Mutating a minibinder against a YbgC/YbaW family thioester hydrolase

A tyrosine sits on a helix of the target, beside a strand whose backbone is open to hydrogen bonding, and side chains from both a strand and a helix of the binder gather around it. The target is a YbgC/YbaW family acyl-CoA thioester hydrolase from Bacillales, and its partner is a minibinder of 85 residues.

Target sequence: MIRTEARYDLDMIVTWGDCDAAGISYYAKNFDWFTNGRMRLLESYGLPYMSAFHHQGISLVCLTADCQYKKMLRPEERVTLSTWISSLTRSRMAFSYQLYKEGGVLAAEGMTTHAYVDEHGQPVNLEKRHPELWNQLTETHRQRSEQVREGGGSTHA

Starting binder: SRPLGPDEVALTVRLERISPNEVDVFIRSPRITREKVDRVRRDMLPEGVELELRPDGEVVLYIRSDRPIDDPHAGRDIAHFLMRP

Modelled complex:
């Protein structure tokens, strides 16, 4: 497997509600932003989480999450969150994230890993449990990865 | 090696789910001090949370609950306190 990054870019503005009284962003807001980026990425694959996963009896349960925070974020700063699927298997999906300030300055980066679970919380093999979902997910991921290598670029909201 | 600039942060937070009711949170920052850790132990540990300060300076929160832990934000107030200048 050749490394590919079919990124979904989401632009936002840091608000006072994201920050403590001294104007320093709460680090935990990055995990909220990561969740939004992940959900928007899946939606851009034609697989909105609620209709394609949750209502089909499959949840993505977060097993690990990490973030490295490099630059302070303050109210009214403009940021771009890039999200992509960095690993995709029949049992796991991993997402990676990079958060950029203006000027291309990397402010934070991280990764989350998820298991597919059924309605009873039991891990499932996605291909076996939902072959049509698996086929759409992997084919879309393959196509987007090929478009990046051919100069297709990122998807924005 | 060099000191952090005024706009720089050096904080790593990693969460690991052990089971539906058990999450471990790993926190690293050069801004963590023994004084801050002592304050957290005294004043900021909720029920079901234990803190370990490892020899390499990593703080680990062991979060255990009678109910499933759905929120990955567990320990966020502690991590934010530990990273402040």
């Amino acid at each position: 497997m050749i490394r590919t990054e079919a990124r979904y870019d989401l632009d936002m503005i840091v608000t006072w509600g994201d920050c403590d009284a001294a104007g320093i962003s709460y680090y935990a807001k990055n995990f909220d932003w990561f969740t939004n980026g992940r959900m928007r990425l899946l939606e851009s694959y034609g697989l909105p989480y609620m209709s394609a996963f949750h209502h089909q009896g499959i949840s993505l349960v977060c097993l690990t999450a990490d973030c490295q925070y490099k630059k302070m974020l303050r109210p009214e700063e403009r940021v771009t969150l890039s999200t992509w699927i960095s690993s995709l298997t029949r049992s796991r999906m991993a997402f990676s994230y990079q958060l950029y300030k203006e000027g291309g300055v990397l402010a934070a980066e991280g990764m989350t890993t998820h298991a597919y679970v059924d309605e009873h919380g039991q891990p499932v093999n996605l291909e076996k449990r939902h072959p049509e979902l698996w086929n759409q997910l992997t084919e879309t991921h393959r196509q987007r990865s090929e478009q990046v290598r051919e100069g297709g670029g990122s998807t924005h909201a | 090696s060099r000191p952090l600039g005024p706009d720089e942060v050096a904080l790593t937070v990693r969460l690991e789910r052990i089971s539906p009711n058990e999450v471990d949170v790993f926190i690293r920052s050069p801004r963590i001090t023994r004084e801050k850790v002592d304050r957290v132990r005294r004043d900021m540990l909720p029920e079901g949370v234990e803190l370990e300060l490892r020899p390499d300076g990593e703080v680990v929160l062991y979060i255990r609950s009678d109910r499933p832990i759905d929120d990955p934000h567990a320990g966020r107030d502690i991590a934010h306190f530990l990273m402040r200048p």

That tyrosine is target Y27. The binder's first strand pairs with the target strand from L63 to Y69, while its second helix faces target D20, Y26, Y27 and A28. All structures and outcomes here come from computing and comparing interfaces, not from measurement. Each trial is judged against the baseline, the best design so far.

1. Which way does R84K shift affinity for the target? Neither way; predicted affinity is about unchanged. Binder R84 lies in a loop and forms a salt bridge with target D20, and lysine forms it too. Either positive side chain seems to serve, and the starting design remains the baseline.

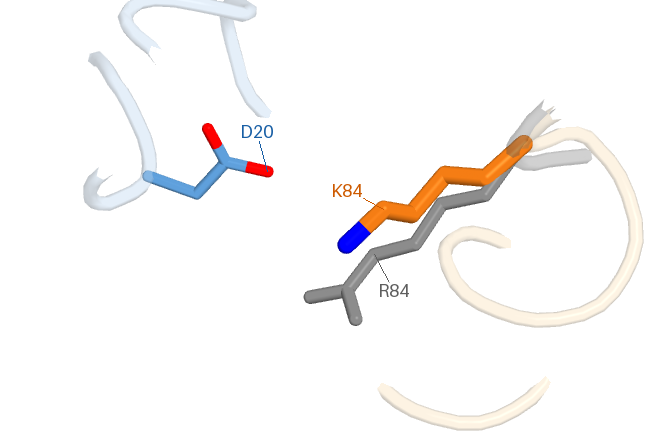
Binder mutation R84K beside target D20, with the old side chain in gray, the new one in orange and the target in blue. Throughout, dashed lines are the polar contacts of just the one model drawn; a bond that most other predictions lack is treated as absent in the text.

2. What does R17K do to the binder's affinity? Nothing meaningful, in the prediction. On the first strand, the arginine donates a hydrogen bond to the backbone of target C62. Lysine loses that bond but still pairs with and rests against target L63, so the bond to C62 looks dispensable. The baseline keeps R17.

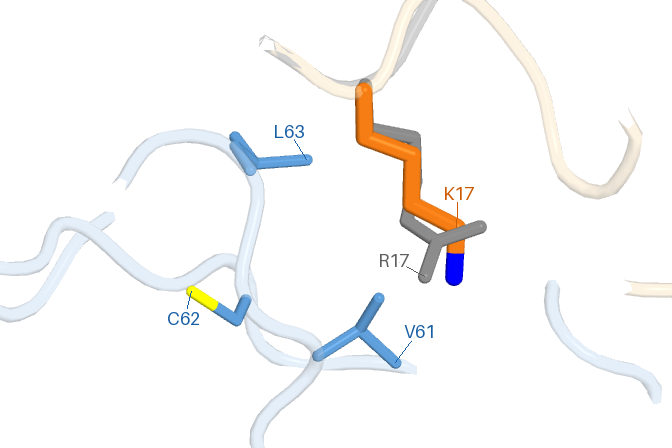
R17K with target V61, C62 and L63.

3. Is the V13M variant going to bind worse? No, it is predicted to bind about equally. This strand position keeps its backbone bond to target C67 and its contact with Y69, while the longer methionine trades target Y27 for F31. Around Y27, binder V9, H80 and M83 come into contact as R76 and A79 withdraw. The exchanges may simply cancel, and V13 stays.

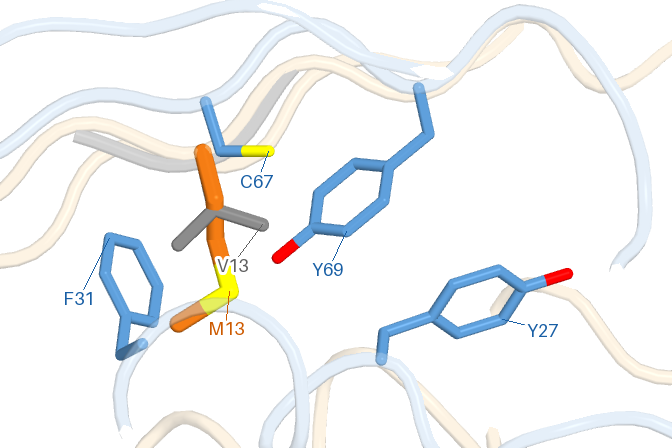
V13M among target Y27, F31, C67 and Y69.

4. Before A10G and L15A go on the order sheet, do they hurt binding? No, together they are predicted to help. Both lie on the first strand. A10 only grazes target Y69, whereas G10 makes a backbone hydrogen bond with it. A15 gives up the leucine's packing against target F31 and A65 but keeps the backbone bond to A65, and binder V9 now leans on target K70. Smaller side chains may let the strands settle together, though neither mutation is tested alone. Both enter the baseline.

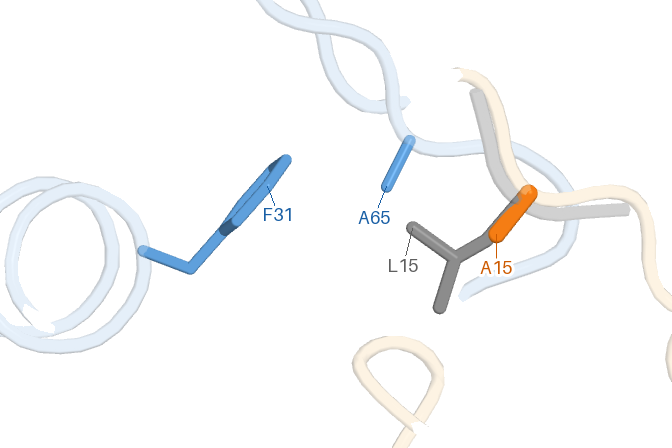
L15A with target F31 and A65.

5. In which direction does G75Q move affinity? Neither, as modelled. This loop position hardly reaches target Y27 as either glycine or glutamine, so the added amide apparently finds no partner. The baseline is unchanged.

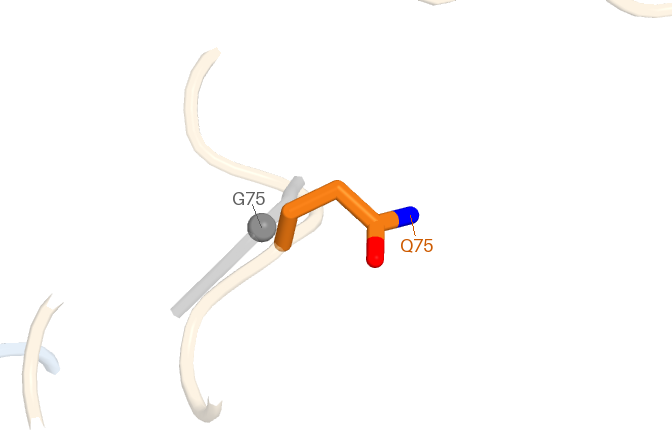
G75Q, with no target residue near enough to draw.

6. What does A79I do to affinity? It raises the predicted affinity. On the second helix, both alanine and isoleucine lie against target Y27. With the larger side chain, binder V9 and M83 also reach that tyrosine while V13 leaves it, and binder H80 packs against target D20. A better hydrophobic fit around the ring is a plausible reason. A79I joins A10G and L15A in the baseline.

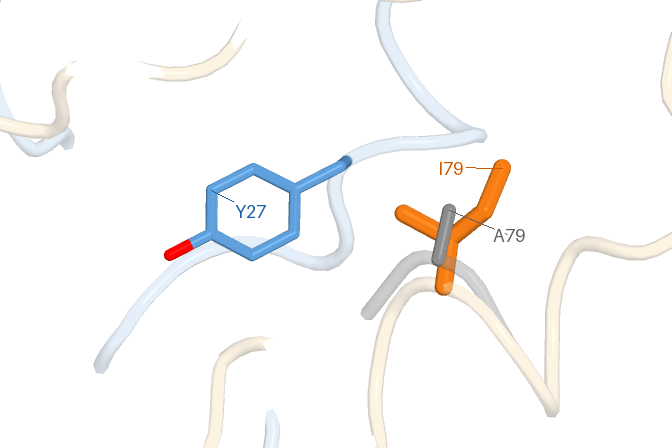
A79I against target Y27.

7. Will the H80A variant bind worse? No, about equally, by the prediction. The histidine, on the second helix, hydrogen bonds to target D20 and touches D20 and Y26. Alanine instead rests on target Y27 and bonds to it through the backbone. Meanwhile binder D7 switches its salt bridge from target R74 to K71, and binder H73 packs against target D32. These new contacts may offset the losses. H80 stays.

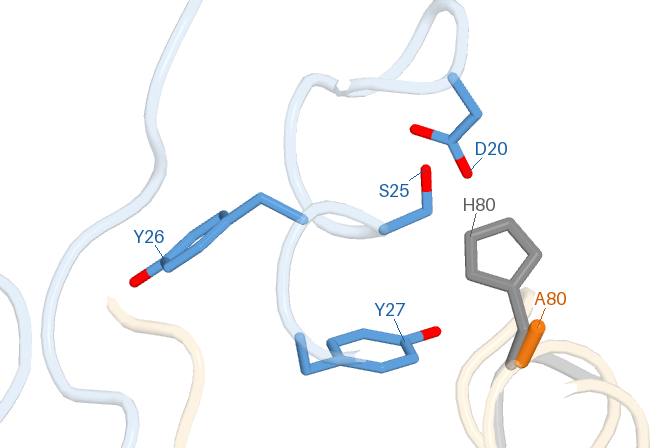
H80A with target D20, S25, Y26 and Y27.

8. Suppose we order E8Q with T12G: does binding suffer? No, the pair is predicted to be essentially neutral. Loop residue E8 only brushes target K70 to M72, and glutamine has no lasting contact. Position 12, on the strand, skims target C67 and Q68 either way. The binder does shift: its V13, P72 and R76 gain target F31, C62 and D32 respectively, while its D7 loses target M72 and R74 and its V9 loses Y27. The two poses seem comparable, and neither mutation is kept.

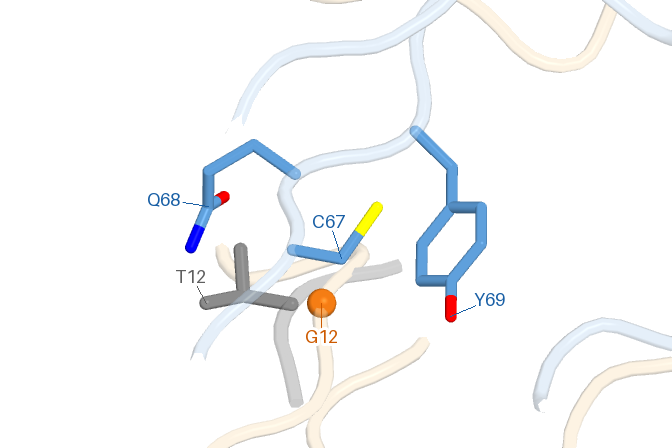
T12G beside target C67, Q68 and Y69.

9. Do A15Q and R17E send affinity up or down? Neither; computed affinity holds about level. Both strand positions keep their backbone bonds, to target A65 and L63. Glutamate loses the arginine's contacts with target V61 and C62, binder P72 gains target F31, and binder I79 leaves target Y27. That even a charge reversal passes suggests this stretch relies mainly on backbone pairing. The baseline stands.

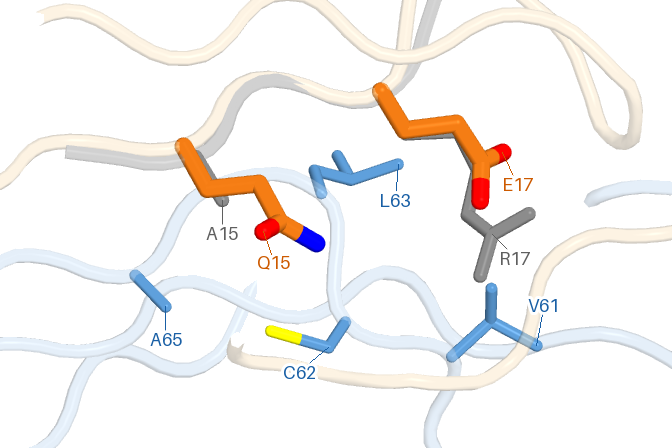
R17E and A15Q with target V61, C62, L63 and A65.

10. What does M83F do to affinity? It lowers it, in the model. M83, on the second helix, lies against target Y27, which phenylalanine scarcely reaches. Binder V13 also replaces V9 at that tyrosine. A flexible methionine probably fits where a rigid ring cannot, and M83 stays.

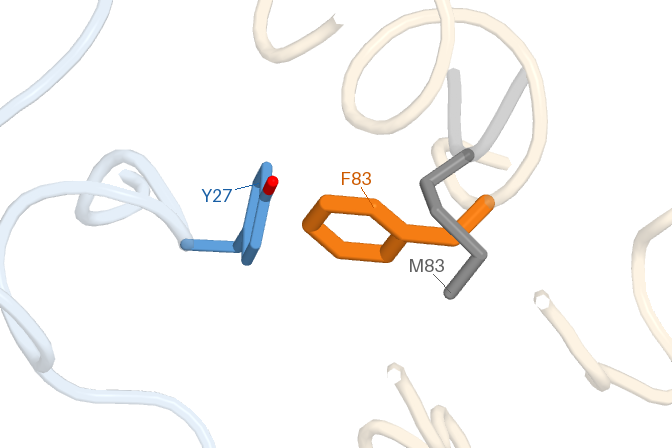
M83F near target Y27.

11. Is R14Y going to weaken binding? No, the variant is expected to bind about equally. The arginine, on the first strand, rests against target D66; tyrosine does the same and adds target T64. Neither the positive charge nor the wider contact seems decisive, so the baseline keeps R14.

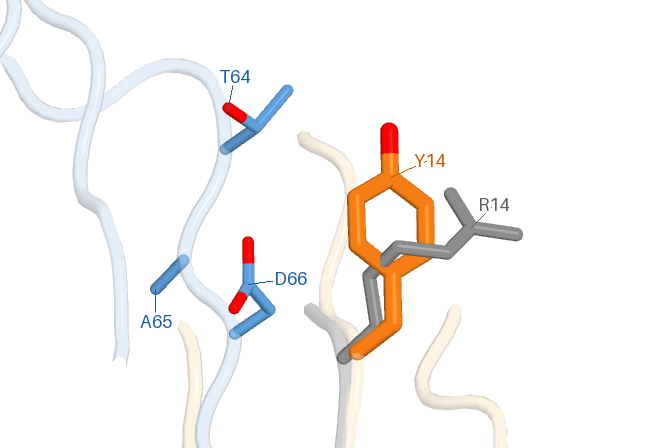
R14Y with target T64, A65 and D66.

12. Before we order P6A, does it cost any binding? No, it is essentially neutral in the prediction. This loop proline only grazes target M72, and alanine grazes M72 and R74. The position appears too peripheral for the swap to matter, and it is not carried forward.

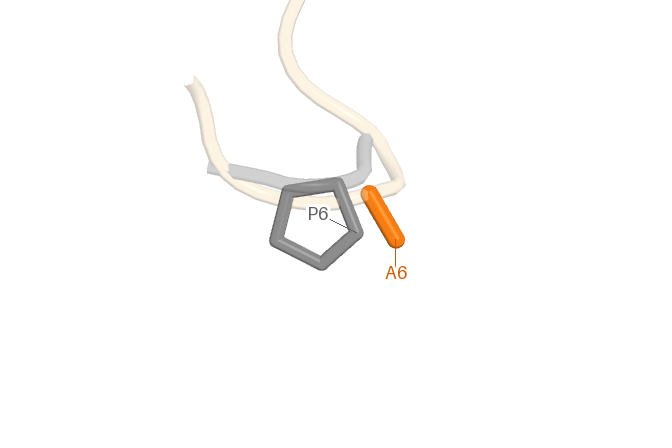
P6A, with no target residue close enough to show.

13. Which way does L11F shift affinity? Downward; affinity is predicted to drop. From the first strand, leucine touches both target Y27 and Y69. Phenylalanine keeps the packing and backbone bond with Y69 but loses Y27. Binder V9, R17 and H80 also lose packing against target Y27, V61 and D20 respectively. A new salt bridge from binder E8 to target K71, and the arrival of binder V13 and R76 at Y27, do not make up the difference. The ring may be too bulky to sit against both tyrosines, and L11 stays.

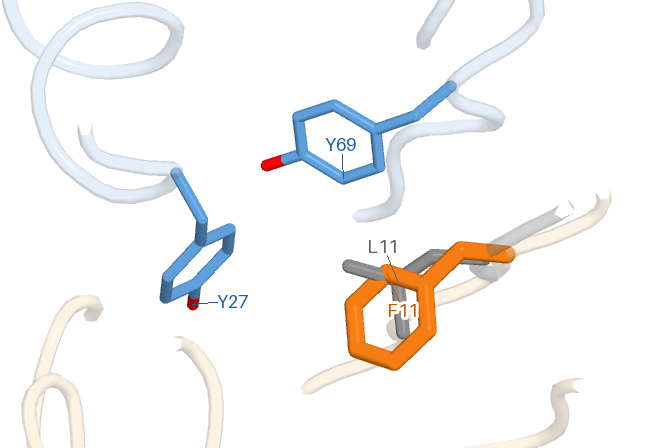
L11F with target Y27 and Y69.

14. What do E8D and E16K together do to affinity? Nothing meaningful; predicted affinity holds steady. In the loop, aspartate forms a salt bridge with target K71, which glutamate only brushed. On the strand, position 16 hardly meets target L63 and T64 with either charge. The pair is not adopted.

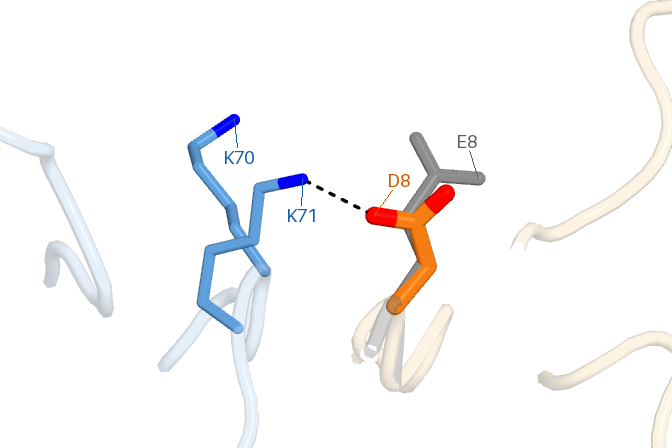
E8D, from the paired mutations, with target K70 and K71.

15. Does E8D alone bind worse? No, it is modelled to bind about equally. The salt bridge to target K71 again replaces a glancing contact, so E16K is unlikely to have been masking a benefit. Surface salt bridges often yield little because water already satisfies both charges, which may apply here. E8 stays.

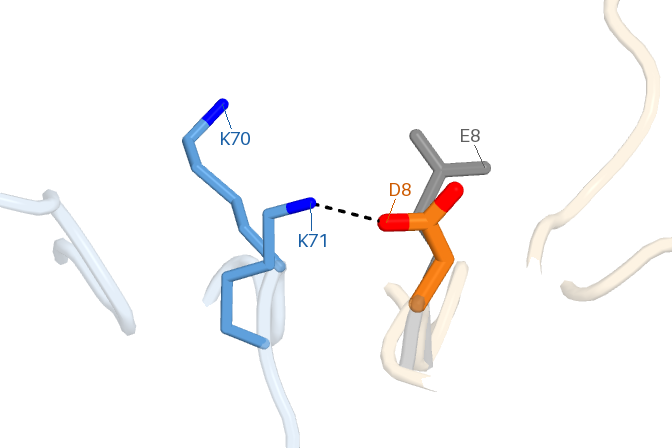
E8D alone, with target K70 and K71.

16. If D7L and A15Y go on the order sheet, does binding suffer? Yes, predicted binding suffers badly. In the loop, leucine keeps the backbone bond to target M72 but cannot replace the aspartate's salt bridge to target R74. On the strand, tyrosine keeps the bond to target A65 and adds packing there, while binder R17 loses target V61. Lost charge or crowding of the strands could be responsible. The R74 bridge disappears harmlessly in trials 7 and 8, which casts some suspicion on the tyrosine, but neither mutation is isolated. Both are left out.

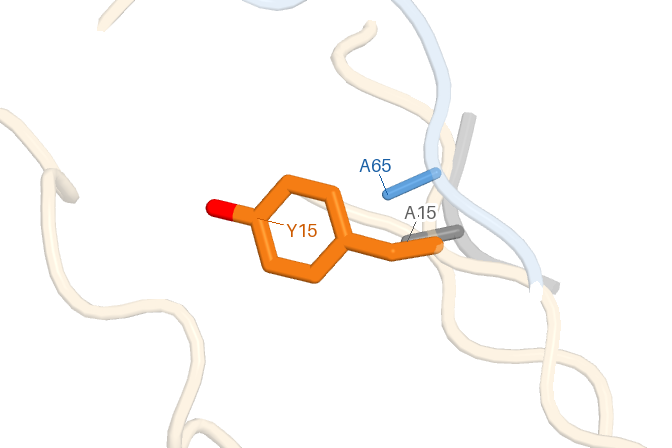
A15Y beside target A65.

17. In which direction does E8Y take affinity? Downward, by the prediction. Where glutamate hovered near target K70 to M72, tyrosine packs against target I24, Y26, Y27 and Y69. Binder P3, V13 and E16 gain contacts too. However, binder D7 loses both its backbone bond to target M72 and its bridge to R74, and binder V9 leaves target Y27. Seating the ring may distort the loop, though trial 8 tolerates the same losses, so the contacts do not fully explain the drop. The baseline keeps E8.

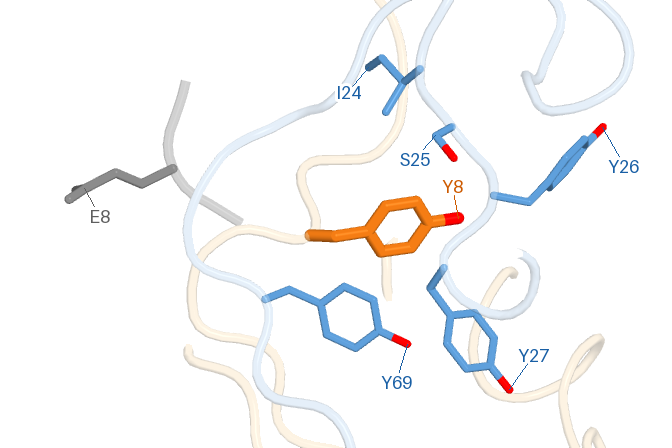
E8Y with target I24, S25, Y26, Y27 and Y69, the old binder laid onto the new pose.

18. What does D71L do to affinity? It raises the computed affinity. The aspartate, in a binder loop, has no stable contact with the target, while leucine lies across target L63, T64 and A65. Binder P72 gains target F31, although I79 leaves target Y27. A nonpolar side chain probably covers this part of the strand more readily than a charged one that prefers water. D71L enters the baseline.

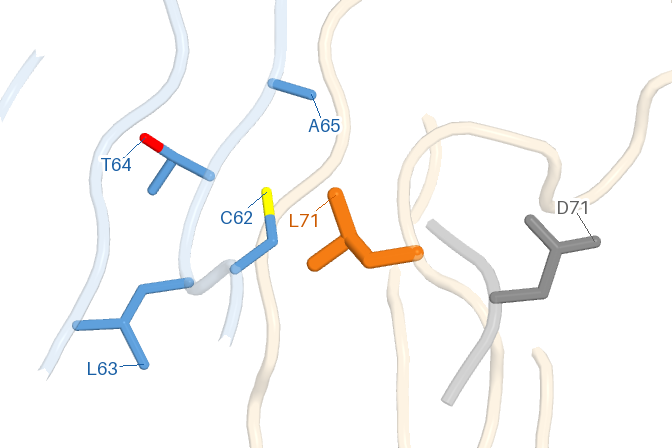
D71L with target C62, L63, T64 and A65, the old binder laid onto the new pose.

The best design of the series carries A10G, L15A, D71L and A79I. It is predicted to bind far better than the start, and its interface is modelled with confidence.

Final binder: SRPLGPDEVGLTVRAERISPNEVDVFIRSPRITREKVDRVRRDMLPEGVELELRPDGEVVLYIRSDRPIDLPHAGRDIIHFLMRP

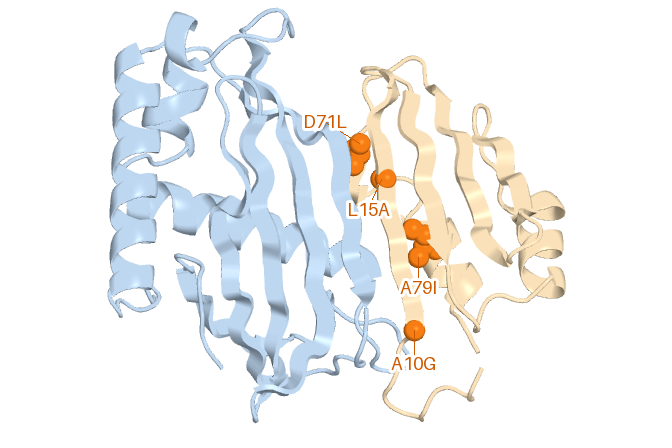
The whole final complex, with the target in pale blue, the binder in pale orange and side chains that differ from the start as orange spheres.

So what does this target want from a binder? The predictions favor a run of backbone hydrogen bonds, from binder D7, V9, G10, L11, V13, A15 and R17 to the target between L63 and M72. They favor small residues at binder positions 10 and 15, taken as a pair, although glutamine at 15 is tolerated alongside R17E. Around target Y27 they favor nonaromatic, hydrophobic side chains: binder V9, L11 and M83, together with I79, which helps when introduced even though its own contact does not persist. They also favor leucine at binder position 71, covering target L63 to A65.

Polar contacts look more negotiable. Binder D7, H73 and H80 meet target R74, D32 and D20 respectively, but replacing H80 with alanine or adding a salt bridge to target K71 changes little. What the predictions disfavor is an aromatic ring at binder position 8, 11 or 83, and above all D7L combined with A15Y.